# Fitting a helical minibinder to a DUF4351 protein

This site poses a mixed chemical problem. Its helices present aliphatic and aromatic side chains among lysines, arginines and glutamines, so a binder has to cover greasy surface without stranding polar groups away from water. The target is a DUF4351 domain-containing protein from unclassified Candidatus Kentron, possibly just one domain of it.

Target sequence: MRYEADQRVEVYLRAQEGLAELEPNPNKRRKYIDFIAKYANLSENEQALYEQYLERSFYKEAIMGPVQQALEQGMQRGMQQGMQQGIQQGRLEGEATVLLRQLSRRFHPLPNEISERIHSADPNSIEKWADRILDAKSLDEVFSD

Starting binder, 92 residues: SNLRRRLYNKFIAHMNKKKRKVIKEMGEWSDVFDKLVAKYFKAKKAKSKKAKKLEKQAFKADDKLISIKNRYQRLVIIAGSEEGFAAFVASQ

This is the structural model for those sequences.
Amino acid sequence: MRYEADQRVEVYLRAQEGLAELEPNPNKRRKYIDFIAKYANLSENEQALYEQYLERSFYKEAIMGPVQQALEQGMQRGMQQGMQQGIQQGRLEGEATVLLRQLSRRFHPLPNEISERIHSADPNSIEKWADRILDAKSLDEVFSD
Amino acid sequence: SNLRRRLYNKFIAHMNKKKRKVIKEMGEWSDVFDKLVAKYFKAKKAKSKKAKKLEKQAFKADDKLISIKNRYQRLVIIAGSEEGFAAFVASQ
Repeated sequence: MRYEADQRVEVYLRAQEGLAELEPNPNKRRKYIDFIAKYANLSENEQALYEQYLERSFYKEAIMGPVQQALEQGMQRGMQQGMQQGIQQGRLEGEATVLLRQLSRRFHPLPNEISERIHSADPNSIEKWADRILDAKSLDEVFSD
Repeated sequence: SNLRRRLYNKFIAHMNKKKRKVIKEMGEWSDVFDKLVAKYFKAKKAKSKKAKKLEKQAFKADDKLISIKNRYQRLVIIAGSEEGFAAFVASQ
């Protein structure tokens, strides 16, 4: 199934709404909504669409959550969020490492700027370049817009 | 129109039942992950060699949670699709 940006944003919001509707425990509901949010990888345009759609959602307040609830659970949630953030960062760094290894093998020697560009790139760019390297004949083909 | 509306309401109830099962599984594996993270930080504070193994176990549990999230999102997609509704109607 292929998604346009607005369809992708609607699926993401519907997933959060389903959790707000179907998970009665507010602490679990907040945790699972935050979990989905961390792996959404929305672009700036997608984030703007999401905020527009969220404003009209019946479940807006459940999805956004009250700020003060976070303070009571800050230590345990901070440890969980820190571990989840480290796992996400490690996966991004793993993909970057594989991409650099493949580029170095095919286009040796790599300019130093390519390593810096890959390590500073967002996840969507890394995945895009990783797909392109399978058929690319040159560095320019990997990084072309 | 009244028949289609009744079938659609049954479809949504059917999909919500499936969503609840996946959400329960998400909760079970989230509890597994939380316990592993707690053990990991305790082992890390104690400078125990067990911290590395606990880290790998936490990655495996997070992989399971991501798989569960993807299954949940697929149910969301099916519940919003004409193809999903048509398949449900054909099965009645």

All structures and binding outcomes here come from computational prediction, not from an assay. Each step mutates the running best and is compared with it.

## Step 1: Ile23→Asp

Ile23→Asp ranks far worse. In the binder's first helix, Ile23 nestles against target Leu19, Leu22 and Tyr32, whereas the variant cannot be placed reliably. Burying a carboxylate in this hydrophobic patch probably costs too much desolvation.

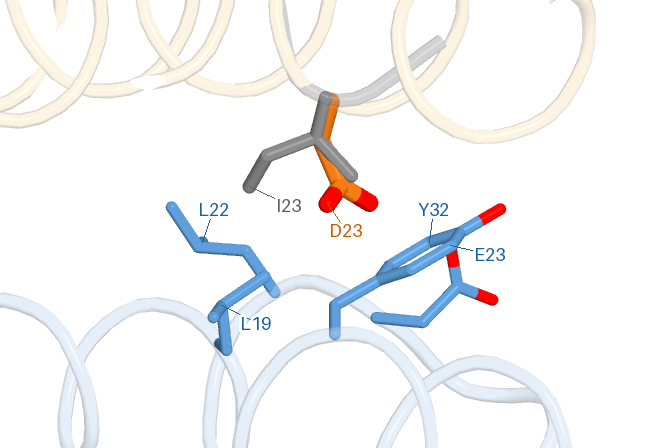
Ile23→Asp overlaid on the earlier pose near target Leu19, Leu22 and Tyr32, with the old side chain gray, the new one orange and target residues blue. Throughout, dashed lines are the polar contacts of just the one model drawn; the text follows the consensus of the predictions, so the two can differ.

## Step 2: Leu65→Phe

Predicted binding is weaker with Leu65→Phe. The leucine, in the second helix, rests on target Phe35, and the variant's pose is uncertain. Both residues are hydrophobic, so the ring's size or shape is the likely problem.

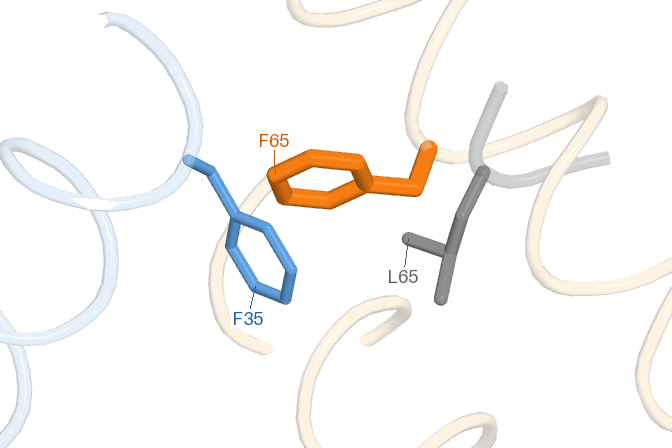
Leu65→Phe beside target Phe35.

## Step 3: Arg20→Gln

Arg20→Gln is predicted to be tolerated. Both side chains lie against target Leu22, suggesting that this first-helix contact uses their methylene groups and needs no charge. The binder keeps Arg20.

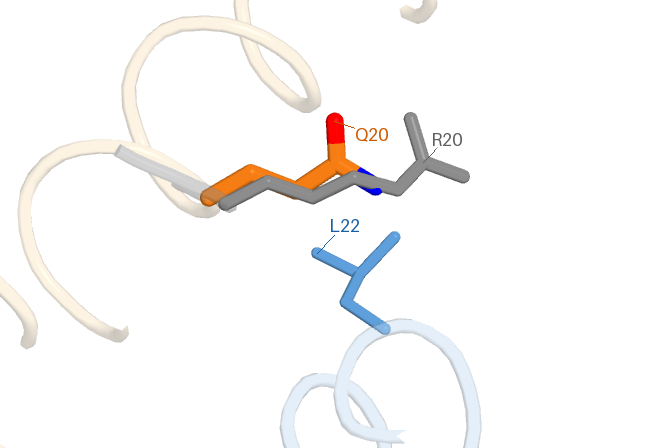
Arg20→Gln beside target Leu22.

## Step 4: Phe59→Val

Phe59→Val leaves the ranking about where it was. Valine still reaches target Ile87 from the second helix, so an aromatic ring appears unnecessary. With no gain, Phe59 stays.

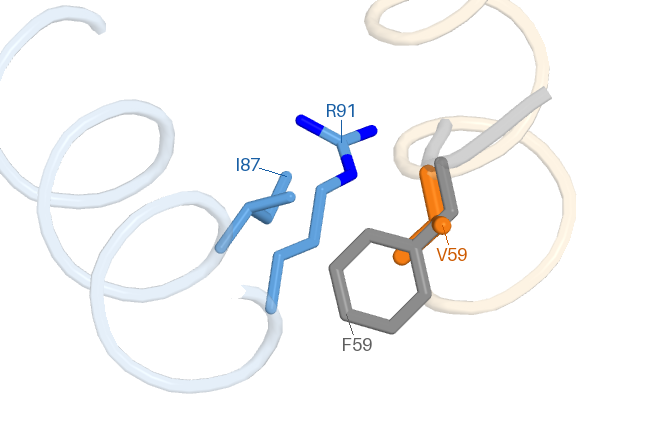
Phe59→Val near target Ile87 and Arg91.

## Step 5: Glu55→Tyr

The calculation is indifferent to Glu55→Tyr. The second-helix glutamate only grazes target Met83, while tyrosine covers Met83 and Ile87. Added contact does not automatically improve a design, and the mutation is dropped.

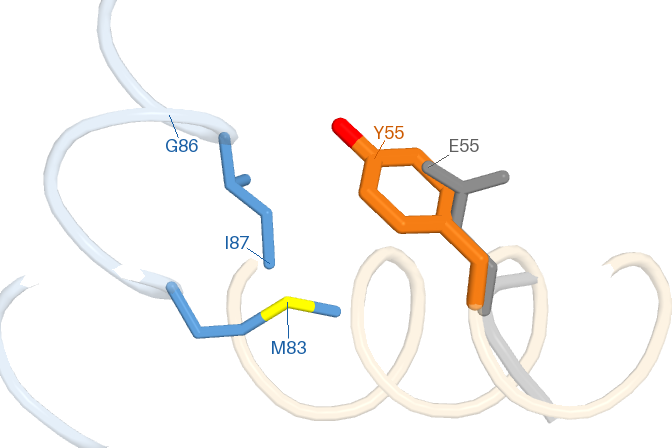
Glu55→Tyr near target Met83 and Ile87.

## Step 6: Asp34→Glu

Asp34→Glu ranks about the same and is not kept. The longer acid preserves the salt bridge to target Lys31 but loses the hydrogen bond to target Gln80. Binder Asp31 also pairs with the lysine as binder Ser30 lets go, which may offset the losses.

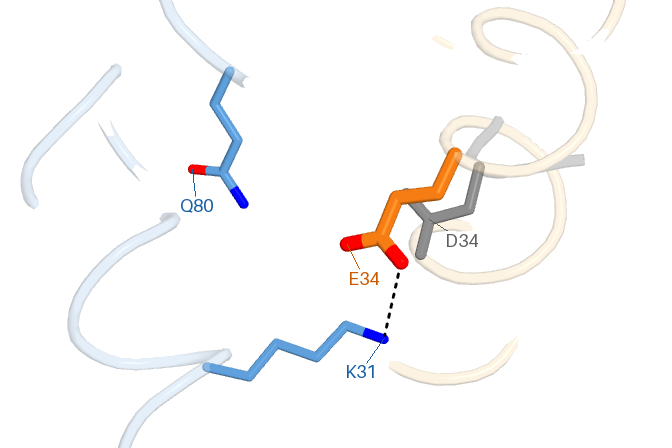
Asp34→Glu near target Lys31 and Gln80, with the old binder overlaid on the new pose.

## Step 7: Ala58→Gly

Predicted binding is essentially unchanged by Ala58→Gly. Either residue merely skims target Met83 and Ile87, so the methyl group seems to contribute little. Alanine remains in the second helix.

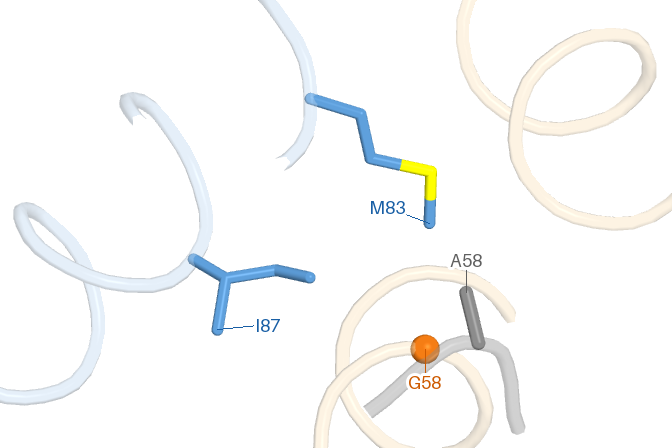
Ala58→Gly near target Met83 and Ile87.

## Step 8: Gly27→Arg

Gly27→Arg is predicted to be severely damaging. The first-helix glycine makes only glancing contact with target Tyr32, yet arginine leaves no dependable pose. A sparse contact can mean that there is no room for a side chain, which may be the case here.

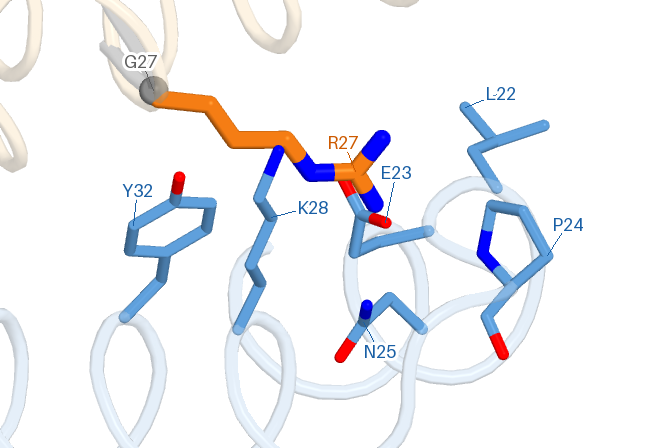
Gly27→Arg overlaid on the earlier pose near target Glu23, Lys28 and Tyr32.

## Step 9: Met26→Val

The calculation strongly disfavors Met26→Val. Methionine leans on target Tyr32, and with valine the docking becomes uncertain. The shorter, β-branched side chain probably cannot reach the ring, and it is also less suited to a helix.

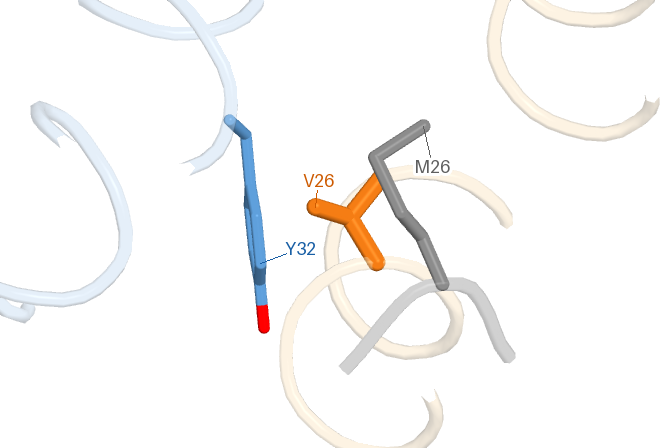
Met26→Val overlaid on the earlier pose beside target Tyr32.

## Step 10: Ser30→Gln

With Ser30→Gln, the binder is predicted to bind more weakly. Serine hydrogen-bonds to target Lys31, while glutamine instead lies against Lys31 and Phe35. Its amide may be poorly satisfied among these mostly nonpolar contacts. The starting design is still the running best.

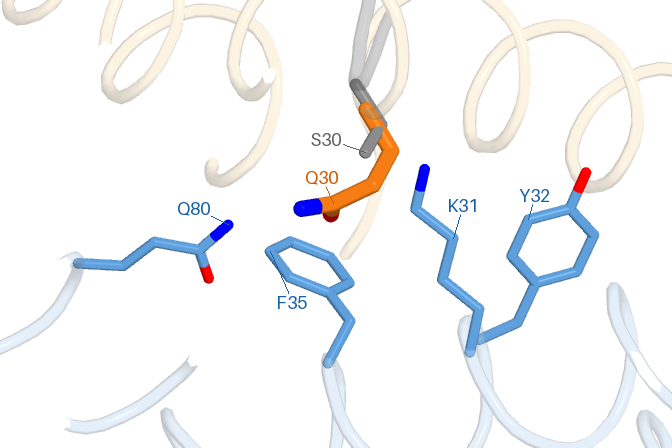
Ser30→Gln near target Lys31, Tyr32 and Phe35.

## Step 11: Gln73→Tyr

Gln73→Tyr ranks better and becomes the running best. The second-helix glutamine only brushes target Val11, Ala15 and Ile36, but tyrosine settles onto them. A broad ring plausibly fills this hydrophobic surface better than a flexible amide. Elsewhere, binder Phe59 gains contact with target Gly90 and Arg91, while binder Tyr40 leaves target Met83.

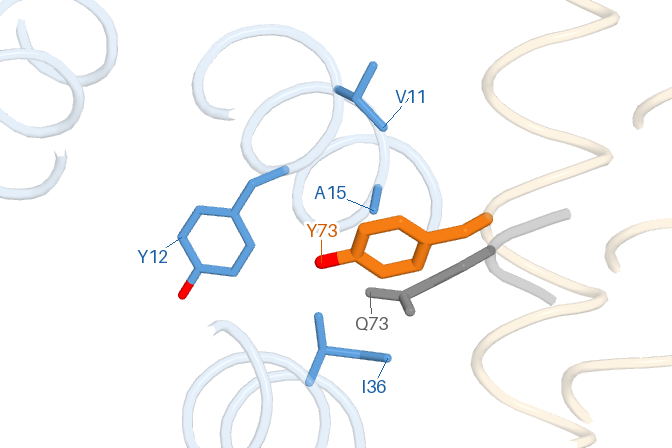
Gln73→Tyr near target Val11, Ala15 and Ile36.

## Step 12: Tyr72→Ile

Predicted binding is much weaker with Tyr72→Ile. Tyr72 both packs against target Ala15 and Leu19 and hydrogen-bonds to their backbone. Isoleucine has neither the reach nor the hydroxyl, and no convincing pose emerges. This mutation cannot tell us which loss matters more.

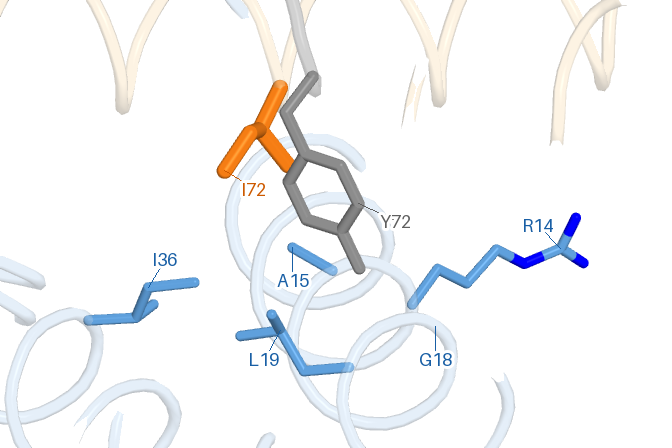
Tyr72→Ile near target Ala15, Gly18 and Leu19.

## Step 13: Phe59→Leu

Phe59→Leu makes little difference to the ranking and is set aside. Phenylalanine now covers target Ile87, Gly90 and Arg91, whereas leucine only skirts Ile87, Thr97 and Arg101. As with valine, the ring appears dispensable.

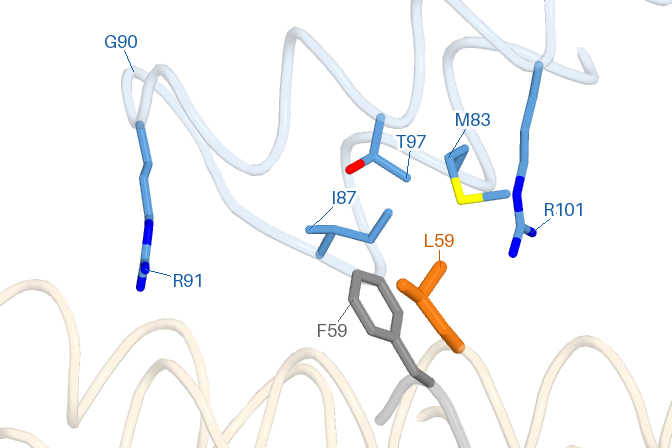
Phe59→Leu near target Ile87, Gly90 and Arg91.

## Step 14: Asp31→Leu

Asp31→Leu is predicted to be tolerated, without benefit. Binder Asp31 forms a salt bridge with target Lys31 in the running best. Leucine finds no lasting partner and the pose shifts, so that ion pair looks optional. Asp31 stays.

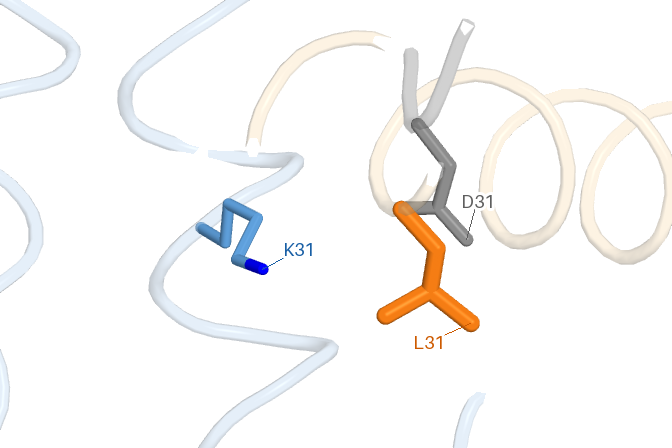
Binder Asp31→Leu near target Lys31.

## Step 15: Phe41→Gln

The calculation favors Phe41→Gln, which is carried forward alongside Tyr73. The first-helix phenylalanine sits on target Met83, while glutamine has no persistent contact, and binder Phe59 loses target Ile87 and Gly90. Glutamine may suit a partly exposed position, but the contacts do not explain the gain.

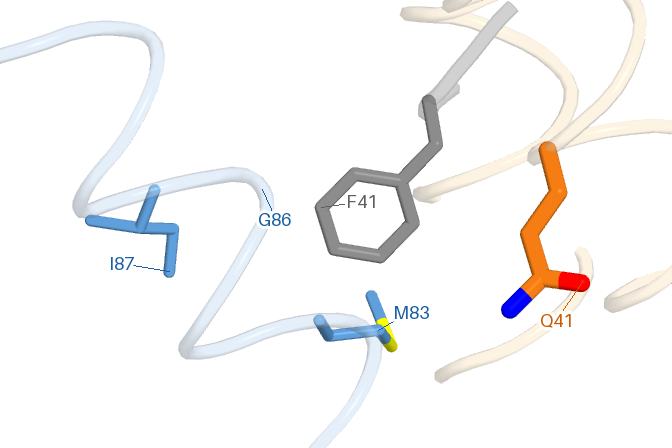
Phe41→Gln near target Met83 and Ile87.

## Step 16: Ser30→Phe

Ser30→Phe is predicted to be advantageous and joins the running best. The hydrogen bond to target Lys31 gives way to a ring packed against Lys31, Tyr32 and Phe35. Binder Asp62 gains a hydrogen bond to target Gln84, while binder Asp31 loses its salt bridge.

Glutamine at this position also touches Lys31 and Phe35 yet ranks worse, albeit in an earlier background. The inference is that the lysine's aliphatic stem and the neighboring rings reward a nonpolar partner, and that length alone is not enough.

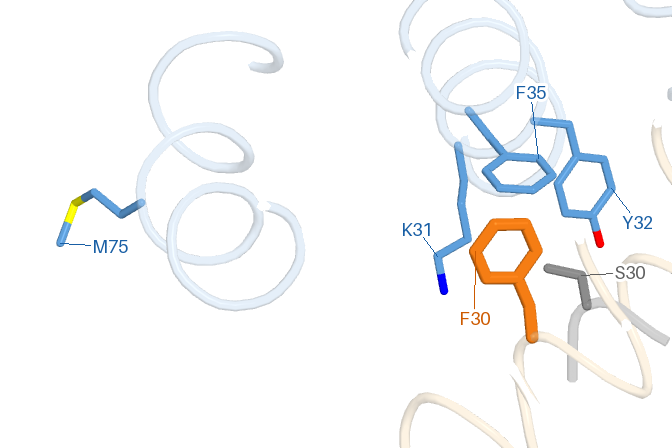
Ser30→Phe near target Lys31, Tyr32 and Phe35.

## Step 17: Arg20→Lys

Arg20→Lys ranks level with the running best, so arginine remains. Lysine keeps the contact with target Leu22, as glutamine does, consistent with the end group mattering little.

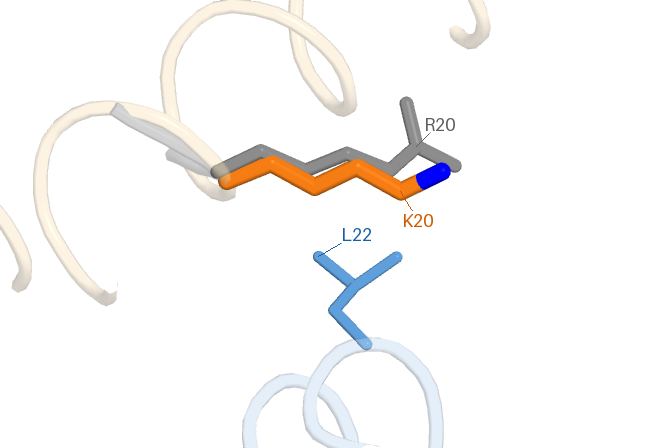
Arg20→Lys beside target Leu22.

## Step 18: Gly27→Leu

Gly27→Leu is predicted to bind far more weakly and is discarded. In the running best, the backbone of Gly27 hydrogen-bonds to target Tyr32. Leucine replaces that bond with packing on target Lys28 and Tyr32, and binder Asp62 loses its bond to target Gln84. Since charged and nonpolar replacements both rank far worse, bulk probably prevents a close approach.

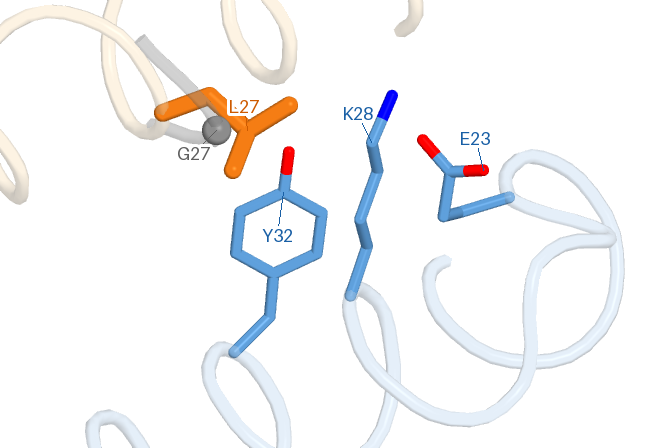
Gly27→Leu near target Glu23, Lys28 and Tyr32.

## The resulting design

The best design overall carries Ser30→Phe/Phe41→Gln/Gln73→Tyr. It ranks far better than the start, and its interface is predicted with confidence.

Final binder: SNLRRRLYNKFIAHMNKKKRKVIKEMGEWFDVFDKLVAKYQKAKKAKSKKAKKLEKQAFKADDKLISIKNRYYRLVIIAGSEEGFAAFVASQ

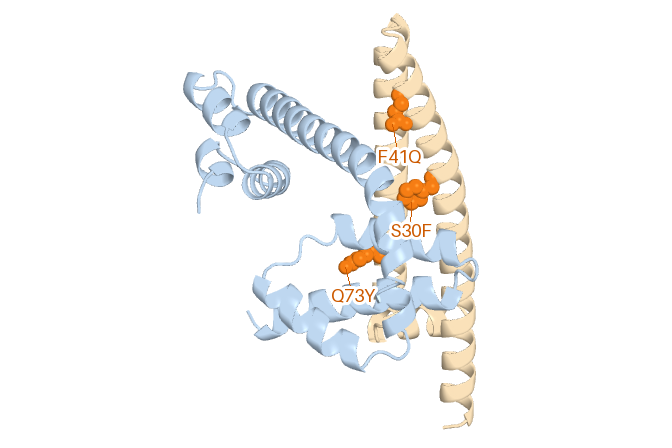
The final complex, with the target pale blue, the binder pale orange and the side chains that differ from the start as orange spheres.

## What this target wants from a binder

The predictions favor close, mostly hydrophobic packing around target Leu19, Leu22, Tyr32 and Phe35. On the binder, that means an aliphatic Ile23, a long flexible Met26, an aromatic Phe30 and a moderately sized Leu65, with glycine at position 27 letting the backbone approach Tyr32. Toward target Val11 and Ala15, they favor Tyr72 for both packing and backbone hydrogen bonding, and Tyr73 for covering nonpolar surface.

Binder positions 20, 31, 55, 58 and 59 accept the substitutions tried, and either acid serves at 34 opposite target Lys31. Position 41 does better with glutamine, which lies against target Met79 in the final model, than with phenylalanine.

The changes to avoid, by these calculations, are a negative charge at 23, shorter β-branched residues at 26 or 72, bulk at 27, glutamine at 30 and a phenyl ring at 65.